Mutating a minibinder against an Ig-like domain-containing protein

Target, an Ig-like domain-containing protein (possibly a single domain of it): IGKAGTAKEVITRTVKVTNVGRPSMAEDRSTVTAATGMTVTPASASVVKGQSTTLTVAFQPEGVTDKSFRAVSADKTKATVSVSGMTITVNGVAAGKVNIPVVSSNGEFAAVAEITVTAS

Starting binder: SSEEEDEEEFEEELQENYEKLVTDREALRKFLRRFGSNRANRAIVAAMYAAGTGITYAEAKRVVEREMREA

Here is the predicted structure of the unmutated complex.
């Protein structure tokens, strides 16, 4: 009676055809697009110690479903990294050069950014 | 707890051994014996190897896979 949810569920089901109706209960597999590449931009950057800069990860082609990746600093005494969404924040710690390898989680793609941390 | 510790340990050891992994094949093999069962770890090592030697990532992946098999 007050169970309008039943009718709404039917309506919601119909509206959920927005994704070409691979059912909303269906896995996102109906729209899986495999990556053909990954890039990290910029490929090199400078940052003053105590400051931060960002790198942007992108997968090709647009619409790739699995965009998971891992980024590591090769030397945390020079720079540290953190990841949010498709953005890697690089925090300068001490002057020097350091590589930031970035790899897709399935291991198929990799890019290495070079960071130069300056004293000033 | 041990998963977080394992990631931190990998990153610490990677930092300590970075140059040796590129220049010393036995060091690479020992490192991979310890950390190489994890796919993301192998990929990171391959990426650094490629950057350090100038070969492609695909070639570096093959080097890493060979060294793991022979380790």
């Amino acid at each position: 009676i007050g169970k309008a949810g039943t009718a709404k569920e039917v309506i919601t089901r119909t509206v959920k055809v927005t994704n070409v109706g691979r059912p909303s209960m269906a896995e996102d597999r109906s729209t899986v697009t495999a990556a053909t590449g990954m890039t990290v931009t910029p490929a090199s950057a400078s940052v003053v110690k105590g400051q931060s800069t960002t790198l942007t990860v992108a997968f090709q082609p647009e619409g790739v479903t699995d965009k998971s990746f891992r980024a590591v600093s090769a030397d945390k005494t020079k720079a540290t990294v953190s990841v949010s969404g498709m953005t890697i924040t690089v925090n300068g710690v001490a002057a020097g050069k350091v590589n930031i390898p970035v790899v897709s989680s399935n291991g198929e793609f990799a890019a290495v950014a070079e960071i130069t941390v300056t004293a000033s | 707890s041990s998963e977080e510790e394992d990631e931190e340990e990998f990153e610490e050891e990677l930092q300590e051994n970075y140059e040796k992994l590129v220049t010393d094949r036995e060091a690479l093999r020992k490192f991979l014996r310890r950390f190489g069962s994890n796919r993301a770890n192998r990929a990171i090592v391959a990426a650094m190897y490629a950057a350090g030697t100038g070969i492609t990532y695909a070639e570096a992946k093959r080097v890493v896979e060979r060294e793991m098999r022979e380790a």

Nothing was tested at the bench; all structures and effects on binding are a model's predictions.

1. Gln15Ile, in binder helix 1, replaced a glutamine that lay against target Ala74 and Asp75 and hydrogen-bonded to the backbone of Lys76. By the model, the mutant was less likely to bind than the parent sequence (the best design so far, changed only by a gain). Isoleucine touched the same loop residues, but its side chain cannot form a hydrogen bond, which probably explained the loss.

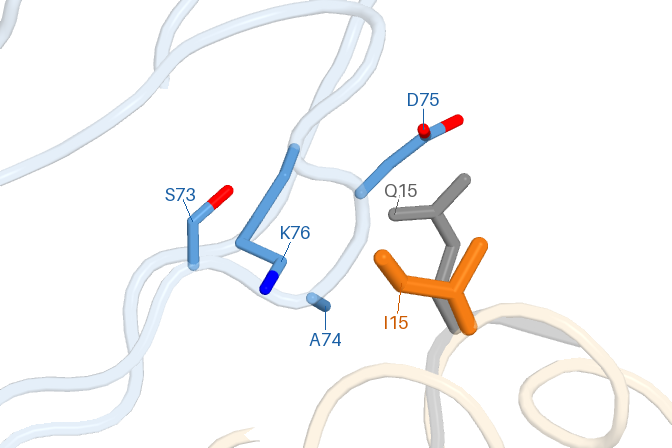
Gln15Ile beside target Ala74, Asp75 and Lys76, with the old side chain gray, the new one orange and target residues blue. In every panel, a dashed line is a polar contact in that particular model; only those that persist from model to model count as bonds in the text.

2. Ile44Ala shortened a helix 3 side chain nestled among target Arg70, Val72, Pro101 and Val103. The result was a predicted loss. Alanine only grazed Arg70 and Val103, the binder shifted, and its Met48 left target Pro101. This largely hydrophobic patch of strands seemed to need more than a methyl group to cover it.

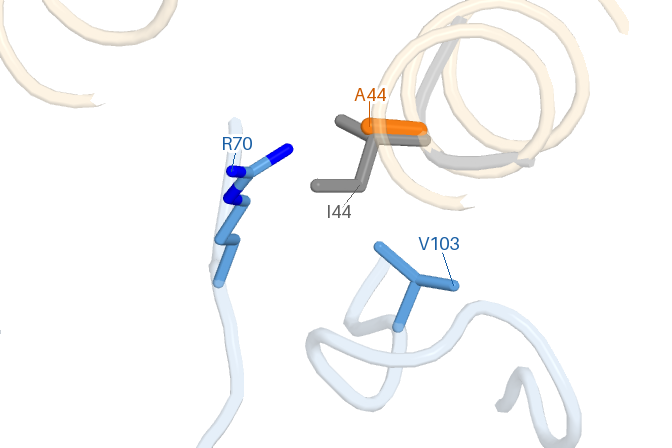
Ile44Ala with target Arg70 and Val103.

3. Tyr57Arg, in helix 4, replaced a tyrosine that rested on target Phe109 and Ala110 and hydrogen-bonded to the Gly107 backbone. The model judged binding less likely. Arginine touched Ala110 and bonded to its backbone, but gave up Phe109 and Gly107, while binder Gln15 lost its hydrogen bond. A flexible, charged chain was apparently a poor substitute for the ring and its hydroxyl.

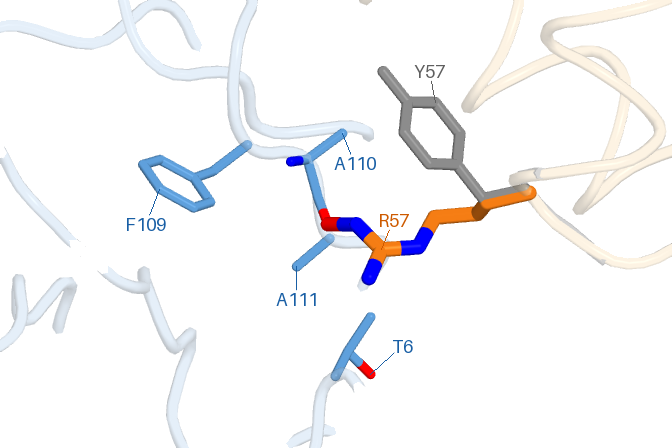
Tyr57Arg with target Phe109, Ala110 and Ala111.

4. Ala51Thr enlarged a helix 3 residue that sat against target Val112. The prediction was essentially unchanged, and alanine stayed. Threonine only brushed target Asn99 and Val112, suggesting that its added hydroxyl and methyl found little to engage.

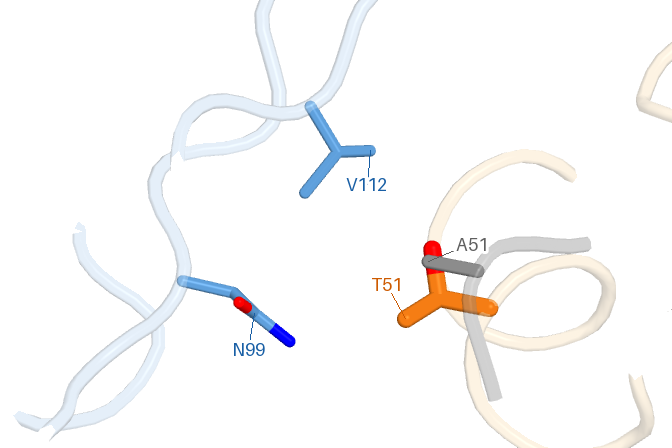
Ala51Thr with target Asn99 and Val112.

5. Glu7Phe put a ring on helix 1 where glutamate had scarcely reached target Arg70. The mutant was about as likely to bind as the parent sequence, by the model, and was set aside. Phenylalanine lay against target Arg70 and Val72, but binder Phe10 lost its packing with Arg70 and binder Asn41 its hydrogen bond there. These changes may have cancelled out.

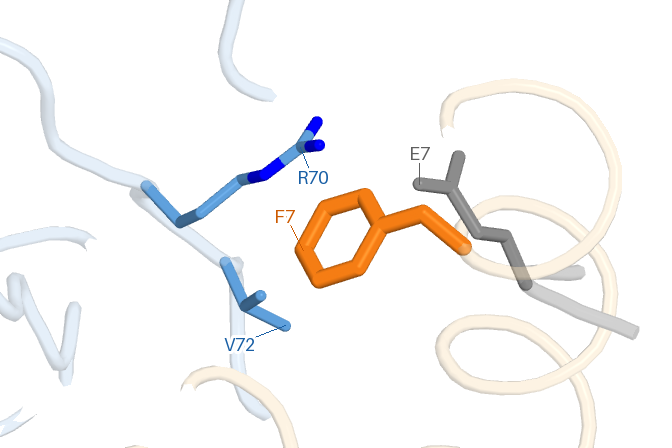
Glu7Phe with target Arg70 and Val72.

6. Ile44Tyr placed an aromatic side chain where isoleucine met target Arg70, Val72, Pro101 and Val103. A predicted loss followed. Tyrosine kept those partners and added target Ala71, yet binder Gln15 lost its hydrogen bond and binder Ala43 left target Val103. The extra bulk probably disturbed the fit elsewhere.

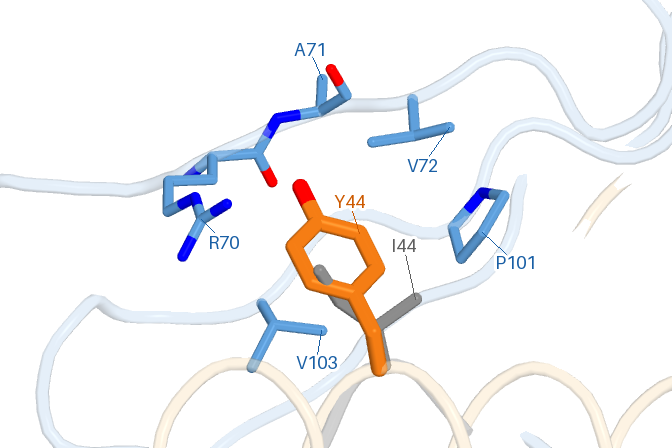
Ile44Tyr with target Arg70, Ala71, Val72, Pro101 and Val103.

7. Ala47Phe enlarged a helix 3 residue in faint contact with target Pro101, Val103, Ala110 and Val112. This made binding less likely in the model. The ring pressed against target Pro101, Ala110, Ala111 and Val112, but binder Ala51 came off Val112, and target Arg70 lost its packing with binder Phe10 and its salt bridge to binder Glu11. The ring may have acted as a wedge between the surfaces.

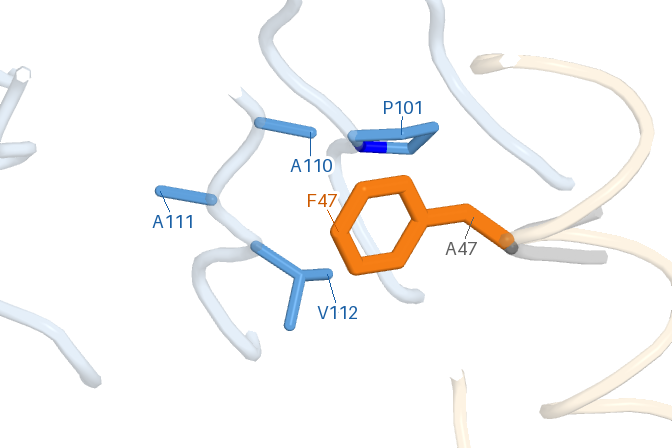
Ala47Phe with target Pro101, Ala110, Ala111 and Val112.

8. Met48Leu exchanged the helix 3 methionine that leaned on target Pro101. The model predicted a gain, and Leu48 entered the parent sequence. Leucine touched the same proline, so the contacts alone did not explain the result. Its shorter, branched chain may have filled the site with less flexibility to give up.

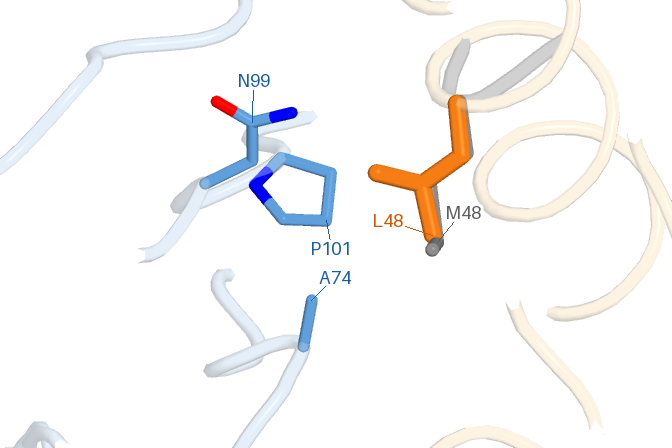
Met48Leu with target Ala74, Asn99 and Pro101.

9. Ile44Met swapped in an unbranched chain for the isoleucine on target Arg70, Val72, Pro101 and Val103. The predicted loss was large. Methionine reached the same residues, but the binder moved, and target Lys76 lost both its salt bridge to binder Glu11 and its backbone bond to binder Gln15. Taken with alanine and tyrosine, this suggested that isoleucine's particular shape helped seat the binder.

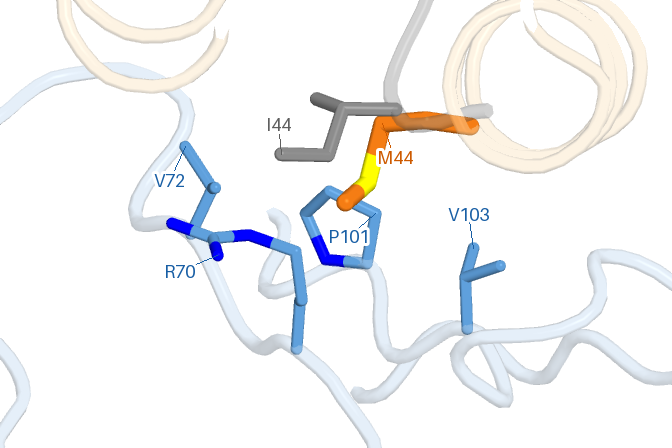
Ile44Met with target Arg70, Val72, Pro101 and Val103.

10. Phe10Ile removed a helix 1 ring that lay against target Arg70. By the model, this mutant was less likely to bind. Isoleucine hardly reached the arginine, and binder Glu11 lost its salt bridges to target Arg70 and Lys76, although binder Glu12 picked up Lys76. Aromatic rings pair well with arginine, and this one may have helped position it.

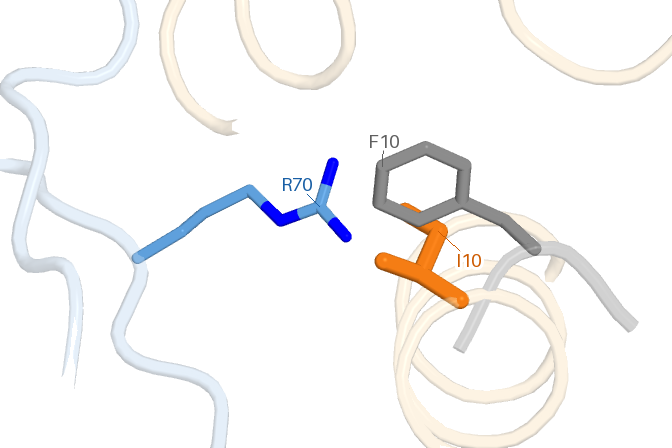
Phe10Ile with target Arg70.

11. Gly52Glu added a side chain at a helix 3 position that had no lasting contact with the target. Binding became more likely in the model, and the mutation was carried forward. Glutamate hydrogen-bonded to target Asn99. That bond was a plausible cause, though replacing glycine may also have steadied the helix.

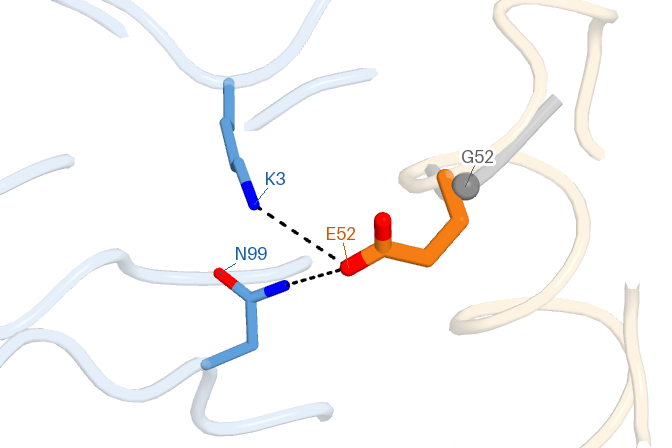
Gly52Glu with target Lys3 and Asn99.

12. Tyr57Met replaced the helix 4 tyrosine that covered target Phe109 and Ala110 and bonded to the Gly107 backbone. The model found the mutant far less likely to bind. Methionine merely skimmed Ala110, and binder Ile44 lost touch with target Val72. As with arginine, the likely cost was losing both the ring's packing and the bond to Gly107.

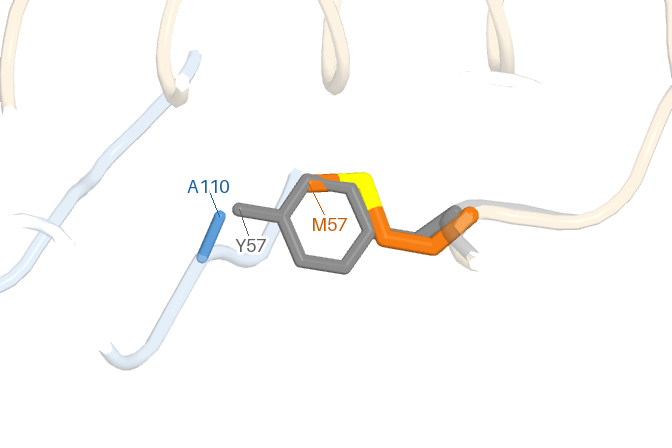
Tyr57Met with target Ala110.

13. Leu48Phe introduced a ring in place of the leucine resting on target Pro101. It brought a large predicted loss. Phenylalanine met target Ala74 instead, binder Ile44 also left Pro101, and binder Tyr18 lost a hydrogen bond to target Asn99. The ring was probably too bulky for the space beside the proline.

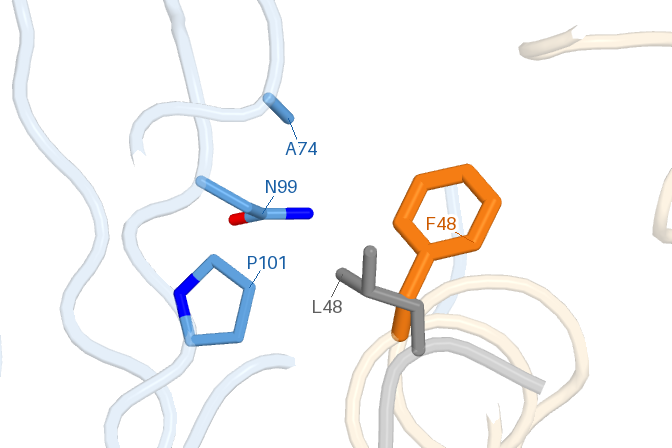
Leu48Phe with target Ala74, Asn99 and Pro101.

14. Ala40Glu lengthened a helix 3 residue that only grazed target Arg70, Val103 and Ser105. This was a predicted gain, and Glu40 joined the parent sequence. Glutamate lay against Arg70 and Ser105, forming a salt bridge with the first and a hydrogen bond with the second. Its reach and negative charge appeared to suit these polar neighbors of the hydrophobic patch.

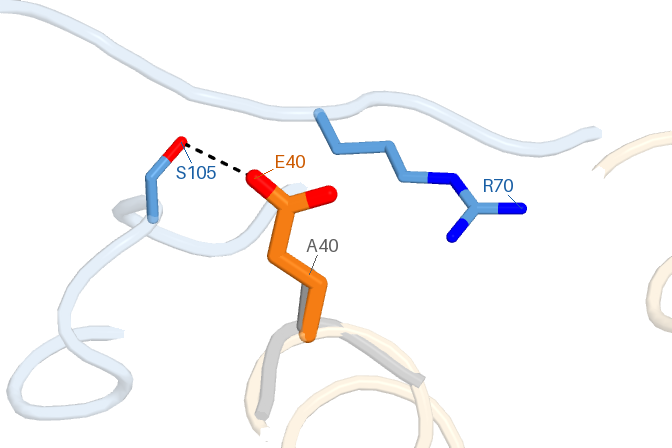
Ala40Glu with target Arg70 and Ser105.

15. Ile44Met was made in the parent sequence that now carried Glu40 and Glu52, where isoleucine still contacted target Arg70, Val72, Pro101 and Val103. Binding was far less likely, by the model. Methionine kept these partners and added target Ala71, but binder Glu11 and Gln15 again lost their salt bridge and hydrogen bond to target Lys76. The added glutamates did not seem to relax the need for isoleucine's shape.

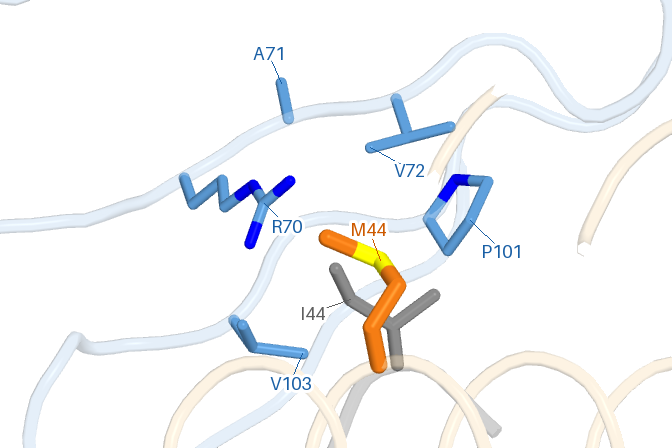
Ile44Met with target Arg70, Ala71, Val72, Pro101 and Val103.

16. Leu48Met restored the starting residue where leucine touched target Pro101. The model returned a predicted loss, so leucine stayed. Methionine made no stable target contact, binder Ile44 slipped off Pro101, and binder Tyr18 lost its bond to target Asn99. This supported the idea that a compact, branched side chain fitted here better than a flexible or bulky one.

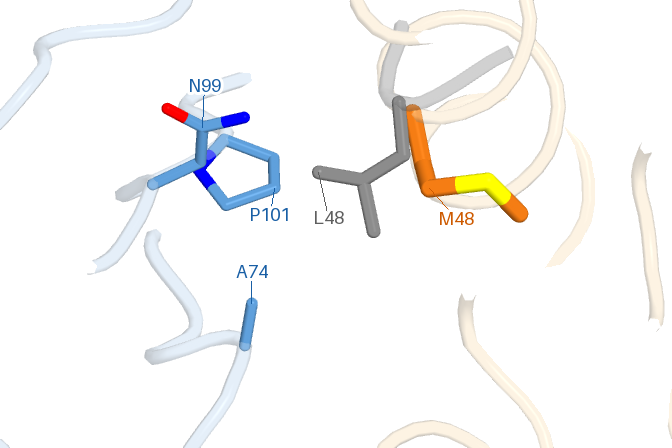
Leu48Met with target Ala74, Asn99 and Pro101.

The best design combined Met48Leu, Gly52Glu and Ala40Glu. By the model, it was far more likely to bind than the starting binder, and its interface was predicted with confidence.

Final binder: SSEEEDEEEFEEELQENYEKLVTDREALRKFLRRFGSNRENRAIVAALYAAETGITYAEAKRVVEREMREA

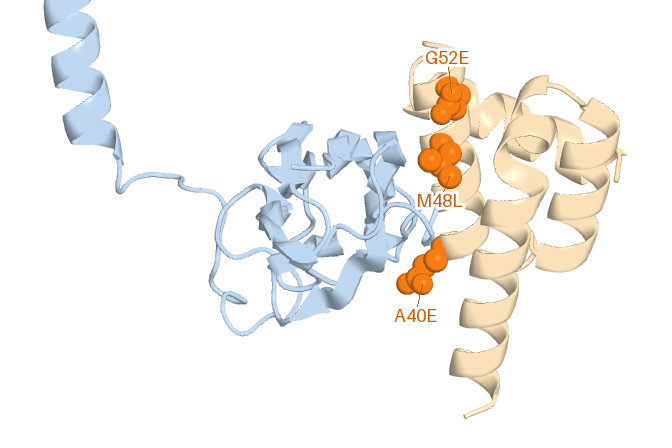
The final complex, with the target pale blue, the binder pale orange and the side chains from Ala40Glu, Met48Leu and Gly52Glu as orange spheres.

For this target, the predictions favored a closely fitted hydrophobic center, with binder Ile44 on target Arg70, Val72, Pro101 and Val103, and binder Leu48 on Pro101. Around it they favored polar side chains within reach of a partner: binder Glu40 for target Arg70 and Ser105, binder Glu52 for target Asn99, and binder Gln15 for the target Lys76 backbone. Binder Glu11 bridged to target Arg70 and Lys76; it was never mutated, but several predicted losses came with the breaking of one or both bridges. Tyrosine was preferred at binder position 57, against target Gly107, Phe109 and Ala110, and phenylalanine over isoleucine at position 10.

The predictions argued against shrinking Ile44, putting methionine at binder positions 44 or 48, adding rings at 44, 47 or 48, and removing those at 10 or 57. Extra contacts at one position brought no predicted gain when they came at the expense of established packing and polar bonds elsewhere.